The starting design is a 65-residue minibinder that lies against its target mainly through its second helix. The target is a DUF1311 domain-containing protein from Falsigemmobacter, and the sequence shown may be one domain of it.

Target sequence: MRLSALLIPLVLSTPALAQSFNSAPTMECLNAAEPEGSREAGLCIGRSASACFETEGGGTTVGMADCLAAEVKLWDDLLNAAWTEAVAVAKAMDKDNKESSPNAPESEKSLREAQRAWISYRDATCRFEAERYFGGSVATLSASHCVMDLTALQAIRLRSMDRM

Starting design: DRTREELDEEFKELLREAKARAGGNSRPNIKIRILAKAFQDPPDDDDPDQYERIIDELEDLIREL

Backbone model:
């Protein structure tokens, strides 16, 4: 009596969620809007996350969290690049100002103090936003939305300084 | 105290108004979507005031729009 080993097809469900993040909606908006001003650039925040929500699985709590995390990363990368340029500008200002006045203010020191204060502000503000939901499933979404919003606004602000 | 049905009807009306005021602006629309999820699946089944707090947040958002 030969038992034919029929391979039962592997019924490993693929991940049920397949949200897809594309940076183009935010970046195309930002590239067009930044020459118009920081208010116009601010209208670009969240466009890629919103598009990501509309992909399959993107509207679930997990999918929305992933979409928001991806836009947070996009703005964090933009912020870090803008920070590098802002520090370089501040160093150049300090060099020029010391040549003109030995008692000139130290712009790099003030810029670094401002950035540290901003990090503390963002962390505290976004903790407060999450705590309004007492650890429910949307607390993470509320925190991520807050982090995206504040990180994007800071990135836009630092980028606008580079154009002055 | 309002019934759950009264809260549901108020939330629907506020949601419609908030979406209309937000238009195509992604920042408020993301917040609106988060509030809608919180109202559908509230964080604490035993807290009778949670729906009122979510409604209050949506009202506050509408005032800013």
């Amino acid at each position: 009596m030969r038992l034919s080993a029929l391979l039962i097809p592997l019924v490993l469900s693929t991940p049920a969620l397949a949200q897809s993040f594309n940076s183009a909606p935010t970046m195309e908006c930002l590239n067009a809007a930044e020459p118009e001003g920081s208010r116009e650039a601010g209208l670009c925040i969240g466009r890629s996350a919103s598009a990501c929500f509309e992909t399959e699985g993107g509207g679930t709590t997990v999918g929305m969290a992933d979409c928001l995390a991806a836009e947070v990363k996009l703005w964090d990368d933009l912020l870090n690049a803008a920070w590098t340029e802002a520090v370089a500008v501040a160093k150049a200002m300090d060099k020029d100002n010391k040549e003109s006045s030995p008692n000139a203010p130290e712009s790099e020191k003030s810029l670094r103090e401002a950035q540290r204060a901003w990090i503390s502000y963002r962390d505290a503000t976004c903790r407060f936003e999450a705590e309004r939901y007492f650890g429910g499933s949307v607390a993470t979404l509320s925190a991520s939305h807050c982090v995206m919003d504040l990180t994007a606004l800071q990135a836009i602000r630092l980028r606008s300084m580079d154009r002055m | 105290d309002r019934t759950r049905e009264e809260l549901d009807e108020e939330f629907k009306e506020l949601l419609r108004e908030a979406k209309a005021r937000a238009g195509g602006n992604s920042r408020p629309n993301i917040k609106i979507r988060i509030l809608a999820k919180a109202f559908q699946d509230p964080p604490d089944d035993d807290d009778p005031d949670q729906y009122e707090r979510i409604i209050d947040e949506l009202e506050d958002l509408i005032r800013e729009l």

In this starting pose, the binder's second helix supplies nearly every contact. Its Ile30 sits among the target's Gly46, Phe53 and His145, while Ile34 rests against the target's Leu141 and His145. Around these two apolar residues lies a ring of polar ones. Arg27 forms a salt bridge with the target's Asp149, Lys31 with Glu129, and Arg33 with Glu54. Lys37 hydrogen-bonds to the backbone of the target's Gly59. Ser26 touches Gly46 and Arg47, and the small Ala38 touches Val138. From the third helix, Glu57 pairs with the target's Arg132 and hydrogen-bonds to Tyr133.

Structures and binding effects alike are computed here: they are presumably sensible guesses from a model that predicts structure, and nothing has been measured. Each mutant below is compared with the incumbent, the best design so far, which at first is the starting design.

What happens when Lys37, on the second helix, loses its charge through the substitution K37L? A large predicted loss follows, and the incumbent stays. Lys37 hydrogen-bonds to the backbone of the target's Gly59 and lies along Thr60, Thr61 and Met64. For Leu37 the model offers no dependable placement, so its contacts cannot be read. A likely reason for the loss is that leucine's side chain cannot form a hydrogen bond.

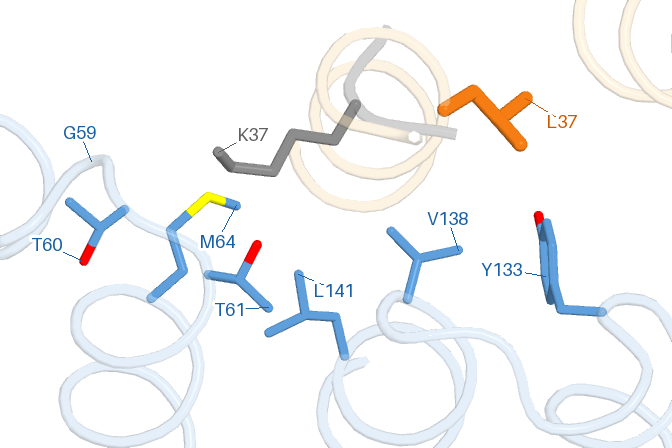
K37L, with the old side chain in gray, the new one in orange, and target residues including Gly59, Thr60, Thr61 and Met64 in blue, the mutant being laid onto the earlier design's pose. In every panel, a dashed line is a polar contact in that particular model; the text counts only contacts that most of the models share.

Does reversing a charge matter at position 31, also on the second helix, in the substitution K31E? The model sees no real change, and the incumbent is kept. Lys31 forms a salt bridge with the target's Glu129. Glu31 gives that up, as two negative charges cannot pair, but it gains a hydrogen bond to the target's Tyr133. The two interactions may roughly offset each other.

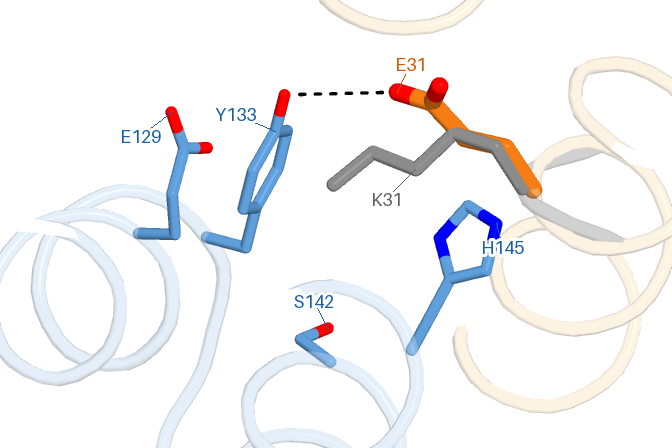
K31E, drawn with the target's Glu129, Tyr133, Ser142 and His145.

What if two charged residues are replaced together, one on the second helix and one on the third, in K31H/E57M? This mutant brings a plain predicted gain and becomes the incumbent, so His31 and Met57 are carried forward. Lys31's salt bridge with the target's Glu129 disappears, and His31 rests against His145 instead. Glu57 gives up its salt bridge with Arg132 and its hydrogen bond to Tyr133, while Met57 lies against both residues. Apolar and aromatic contact may suit this edge at least as well as charge, but the pair was tried together, so neither substitution can claim the credit.

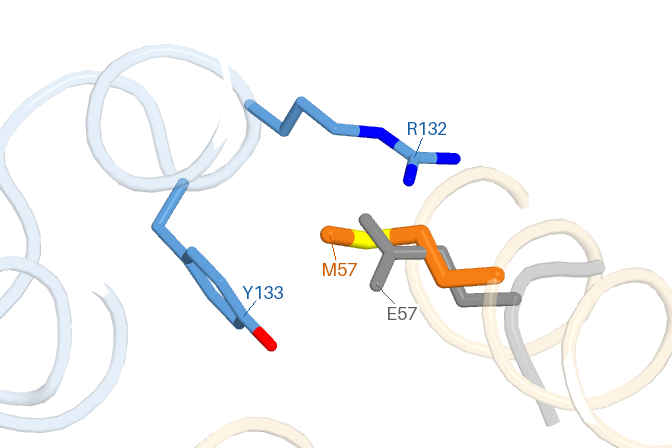
E57M, drawn with the target's Arg132 and Tyr133.

How does Ile30, near the middle of the second helix's contact face, respond to the more polar I30T? The predicted loss is large, and the incumbent is unchanged. Ile30 touches the target's Gly46, Phe53 and His145. Thr30 still meets Phe53 and His145, and it adds hydrogen bonds to Ser50 and to the backbone of Gly46. Elsewhere, though, Lys37 loses its bond to the backbone of Gly59, and Leu35 and Ala38 lose contact with Tyr133. Threonine's smaller apolar surface probably fills this spot less well, and the new hydrogen bonds do not make up for it.

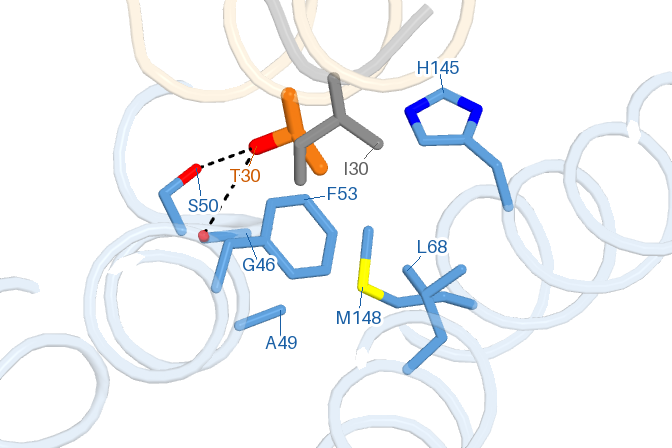
I30T, drawn with target residues including Gly46, Ser50, Phe53 and His145.

Is the positive charge of Arg27, near the start of the second helix, important to the design, as the substitution R27Q can test? The prediction is essentially level, so the incumbent stays in place. Arg27 forms a salt bridge with the target's Asp149, touches Ile45, and bonds to His145 through its own backbone. Gln27 has no charge and so loses the salt bridge, but it still touches Ile45 and Asp149, and the backbone bond to His145 remains. The salt bridge therefore seems to contribute little overall.

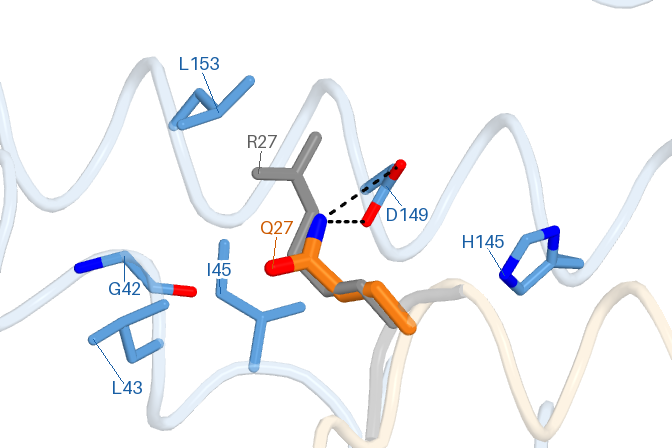
R27Q, drawn with target residues including Ile45, His145 and Asp149.

What does a new negative charge do toward the end of the second helix, in Q40E? Predicted binding hardly moves, and the incumbent is retained. Neither Gln40 nor Glu40 makes a steady contact with the target. A residue that faces away from the partner can often change without much effect, which is the likely reading here.

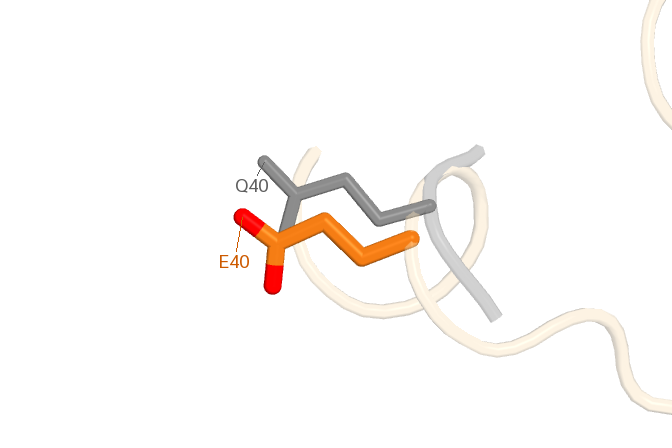
Q40E, where no target residue is close enough to be drawn.

Can Ile34, one turn along the second helix from Ile30, be exchanged for a long charged residue in I34R? The model answers with a large predicted loss, and the incumbent holds. Ile34 rests against the target's Leu141 and His145. Arg34 receives no trustworthy placement, so there are no new contacts to compare. The probable difficulty is a positive charge placed where an apolar side chain had met leucine.

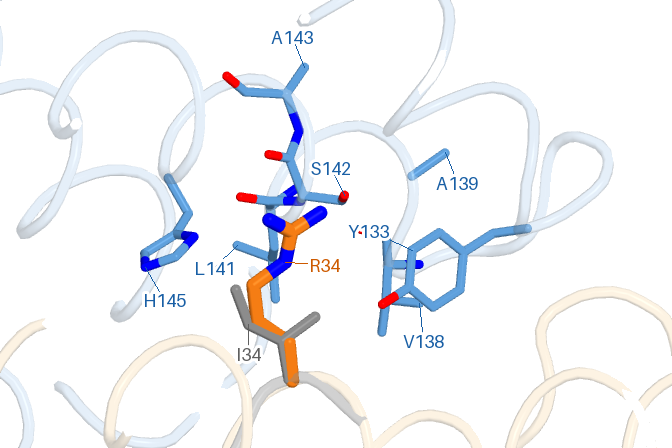
I34R, laid onto the earlier design's pose, with target residues including Val138, Leu141 and His145.

Would a larger apolar side chain serve better than the small Ala38 on the second helix, as in A38M? A plain predicted loss is the result, and the incumbent remains. Ala38 touches the target's Tyr133 and Val138, and Met38 touches the same two residues. The contact list therefore does not explain the drop. Methionine's extra bulk may be hard to fit, but that is only an inference.

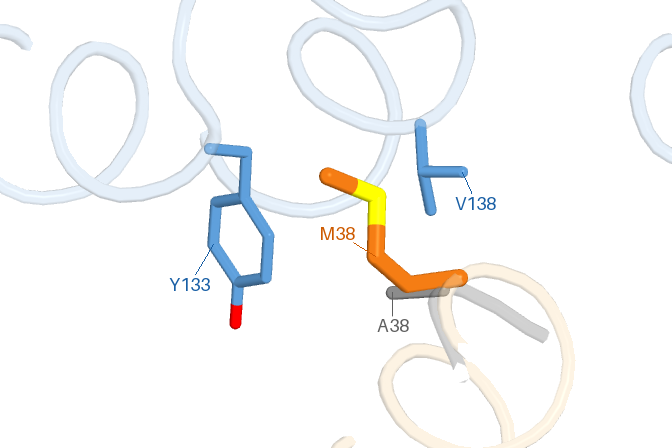
A38M, drawn with the target's Tyr133 and Val138.

Are two apolar residues of equal size interchangeable at position 30, in I30L? The predicted loss is large, so Ile30 stays in the incumbent. Leu30 keeps the target's Gly46 and Phe53 and picks up Ala49, Ser50 and Met148, but it no longer touches His145. Nearby, Arg33 loses Met64, Ala38 loses Tyr133, and Lys37 loses its bond to the backbone of Gly59. Leucine branches at a different point from isoleucine, so shape, and not just greasiness, appears to matter here.

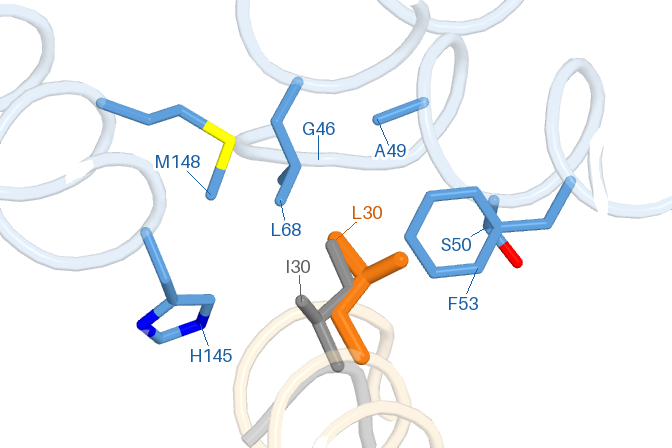
I30L, drawn with target residues including Gly46, Ala49, Phe53, His145 and Met148.

What follows when two second-helix residues change at once, in I30Q/K37H? Another large predicted loss, and neither substitution is kept. Gln30 hydrogen-bonds to the target's Ser50, His145 and the backbone of Gly46, but it no longer touches Phe53. His37 keeps the bond to the backbone of Gly59 and adds one to Thr61. Ser26 also loses its contacts with Gly46 and Arg47. Swapping an apolar side chain for a polar one beside Phe53 is a plausible cause, though the pair does not show how much each substitution costs.

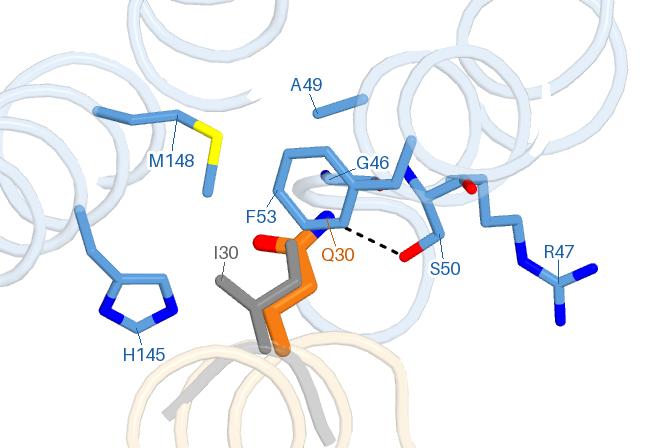
I30Q, drawn with target residues including Gly46, Ser50, Phe53 and His145.

Does an aromatic ring improve on isoleucine at position 34, in I34Y? Predicted binding falls by a large margin, and the incumbent is untouched. Tyr34 actually reaches more of the target than Ile34 does: Met64, Val138, Leu141, Ser142 and His145. Yet Leu35 and Ala38 lose Tyr133, and Lys37 loses the backbone of Gly59. Tyrosine's larger side chain may disturb its neighbors more than its own contacts repay.

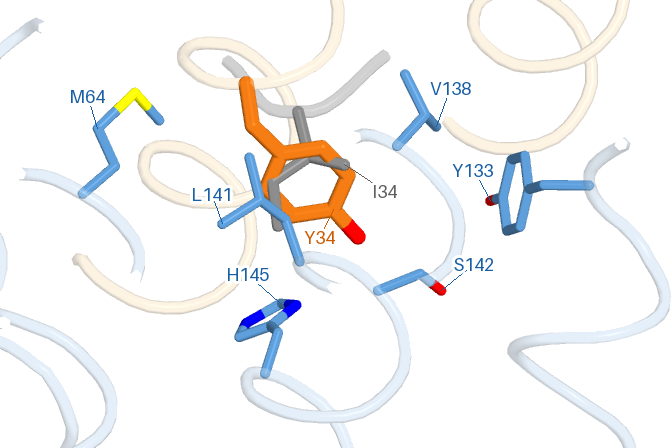
I34Y, drawn with target residues including Met64, Val138, Leu141 and His145.

Does K37L fare differently on this incumbent, which carries His31 and Met57? It does not: the predicted loss is again large, and Lys37 stays. In this background Lys37 bonds to the backbone of the target's Gly59 and lies against Met64. Leu37 once more has no reliable placement. The earlier inference still fits, since leucine offers nothing to replace the hydrogen bond.

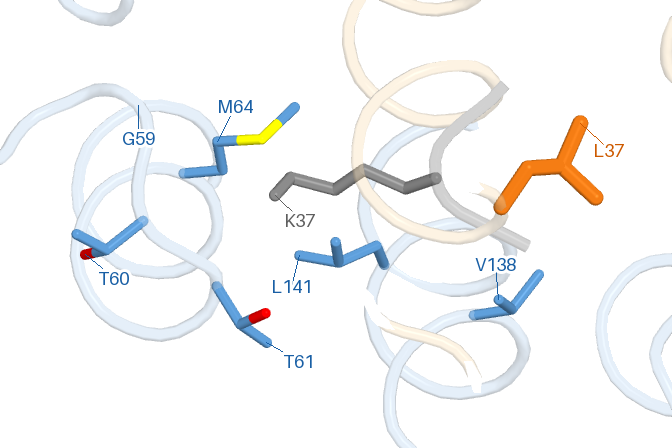
K37L on the later incumbent, drawn with target residues including Gly59, Thr61, Met64 and Leu141.

What does a longer polar side chain do at position 26, where the second helix begins, in S26Q? It gives a plain predicted gain, and the mutant becomes the incumbent, with Gln26 joining His31 and Met57. Ser26 touches the target's Gly46 and Arg47. Gln26 keeps both and adds Ser50, which it also meets with a hydrogen bond. Farther along, Ile30 gains contact with Leu68 and Ile34 with Tyr133. Glutamine's greater length, with its polarity retained, probably accounts for the added reach.

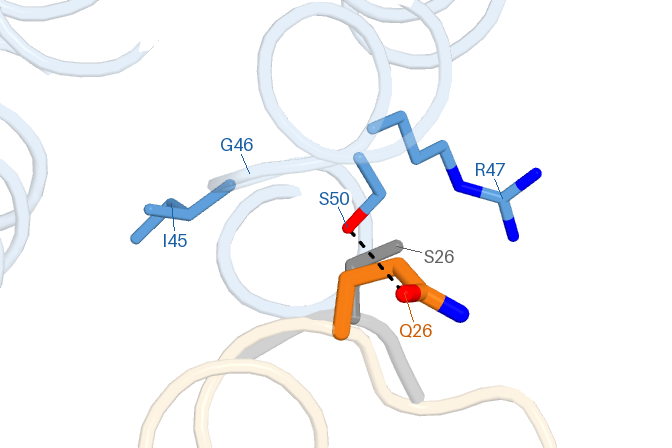
S26Q, drawn with the target's Ile45, Gly46, Arg47 and Ser50.

Could a tyrosine, both aromatic and able to hydrogen-bond, stand in for Lys37 in K37Y? The model predicts a large loss, and the incumbent keeps its lysine. Lys37 bonds to the backbone of the target's Gly59 and touches Thr60, Met64 and Leu141. Tyr37 is left with a single listed interaction, a hydrogen bond to Thr61. Tyrosine's bulky ring seems a poor substitute for a slender lysine chain.

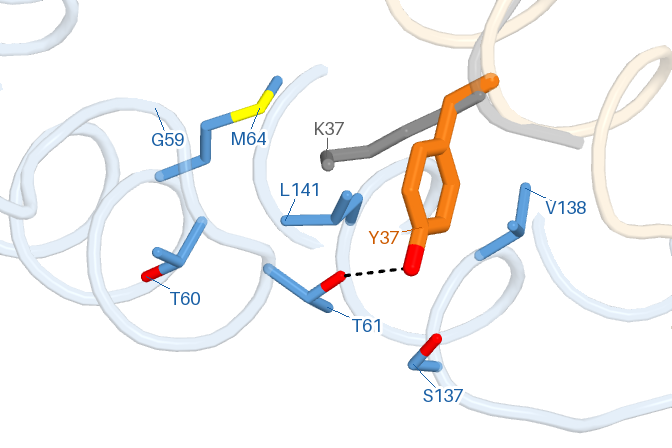
K37Y, drawn with target residues including Gly59, Thr60, Thr61, Met64 and Leu141.

What if position 27 gives up its charge while position 35, on the same helix, gains one, in R27Q/L35R? A large predicted loss results, and both substitutions are dropped. Arg27 holds its salt bridge with the target's Asp149 and touches Ile45 and Leu153, while Leu35 rests against Tyr133. Neither new side chain is placed with any assurance. Because R27Q alone made no real difference on an earlier incumbent, the charge at position 35 is the likelier problem, but this pair cannot prove it.

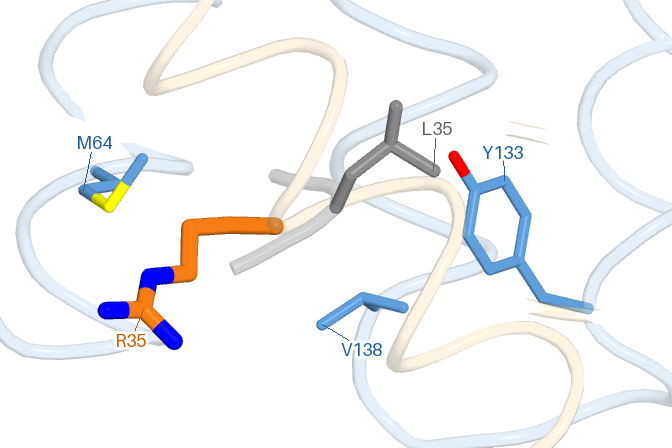
L35R, laid onto the earlier design's pose, with the target's Met64, Tyr133 and Val138.

Can position 38 become even smaller, in A38G? Here too the predicted loss is large, and Ala38 remains in the incumbent. Ala38 touches the target's Tyr133 and Val138. The model has no firm position for Gly38, so its contacts are unknown. Glycine has no methyl group to offer those residues, and it also tends to loosen a helix; either could contribute.

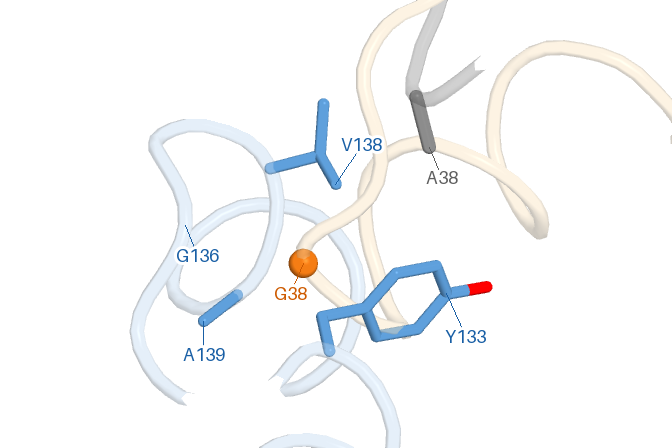
A38G, laid onto the earlier design's pose, with the target's Tyr133, Gly136, Val138 and Ala139.

How do two neighboring tyrosines perform on the second helix, in I34Y/L35Y? Predicted binding takes a large loss, and the incumbent goes on unchanged. Ile34 touches the target's Tyr133, Val138, Leu141 and His145, and Leu35 touches Tyr133. The model commits to no clear position for either tyrosine. I34Y alone was already costly on an earlier incumbent, so crowding is a fair guess, while the share due to L35Y stays unknown.

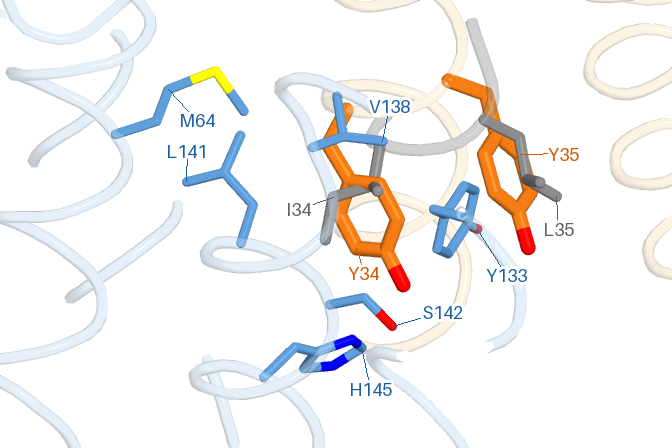
I34Y/L35Y, drawn with target residues including Met64, Tyr133, Val138, Leu141 and His145.

Will position 30 accept a negative charge, in I30E? The outcome is a large predicted loss, and Ile30 is retained. It touches the target's Gly46, Phe53, Leu68 and His145. Glu30 has no settled placement in the model. A charged side chain is probably a poor match for a spot lined by phenylalanine and leucine.

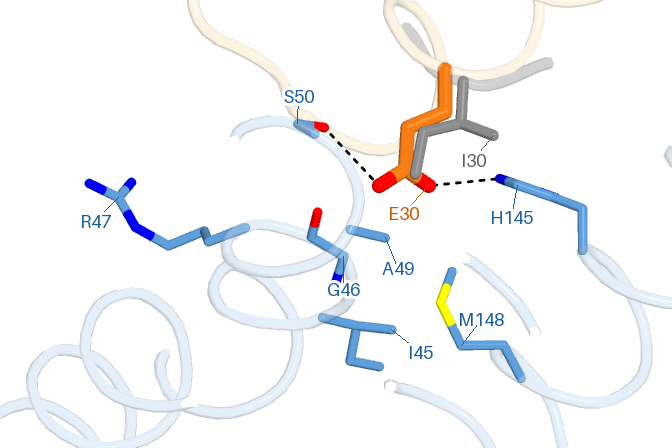
I30E, drawn with target residues including Gly46, Ala49, Ser50, His145 and Met148.

What does a short polar residue do in place of Arg27, in R27S? The mutant shows a plain predicted gain and becomes the incumbent, adding Ser27 to the changes carried forward. Arg27's salt bridge with the target's Asp149 goes, as do its contacts with Ile45 and Leu153. Ser27 instead hydrogen-bonds to His145 and Asp149, and its backbone bonds to both His145 and the backbone of Ile45. Serine's small size may allow this closer backbone contact.

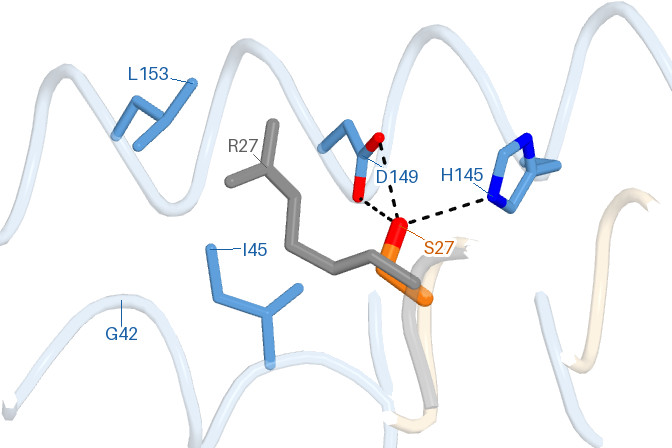
R27S, drawn with the target's Gly42, Ile45, His145, Asp149 and Leu153.

This incumbent is the best design of the run. It carries S26Q, R27S, K31H and E57M, and it shows a large predicted gain over the starting design, with an interface the model places confidently.

Final design: DRTREELDEEFKELLREAKARAGGNQSPNIHIRILAKAFQDPPDDDDPDQYERIIDMLEDLIREL

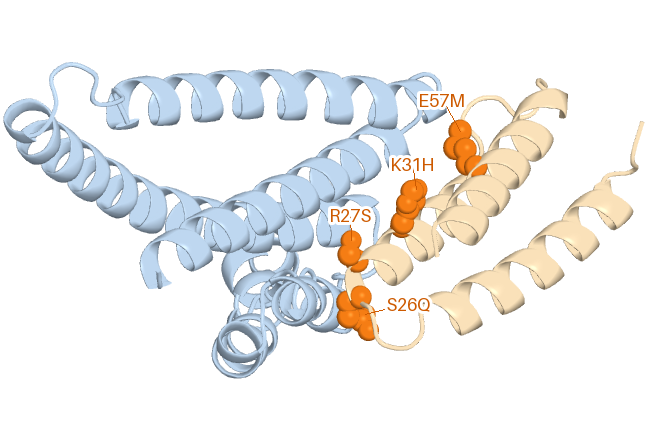
The whole final complex, with the target in pale blue, the binder in pale orange, and the side chains that differ from the start as orange spheres.

What, then, does this target want from a binder? The predictions favor a second helix with an apolar core and a polar beginning. At position 30 they favor isoleucine, set among the target's Gly46, Phe53, Leu68 and His145; threonine, leucine and glutamic acid each bring a large predicted loss, as does glutamine when paired with K37H. At position 34 they again favor isoleucine, against Tyr133, Val138, Leu141 and His145, over arginine or tyrosine. Leu35 is best left alone beside Tyr133, though its two substitutions were only tried alongside others.

Position 38 calls for a small side chain, but not the smallest: alanine is favored over both methionine and glycine. Position 37 favors lysine, which bonds to the backbone of Gly59. Leucine and tyrosine lose heavily there, while histidine, tried only with I30Q, remains unresolved.

At the start of the helix, the predictions favor uncharged polar residues: glutamine at 26, reaching Ser50, and serine at 27, bonding to His145 and Asp149. Losing arginine's charge at 27 costs little by itself, since glutamine is level with it. His31 and Met57 are favored as a pair, with their separate shares unknown, and position 40, which makes no steady contact, tolerates a change of charge. What to avoid is charge or extra polarity in the apolar core, bulk at position 38, and any assumption that more contacts or more hydrogen bonds must mean stronger predicted binding.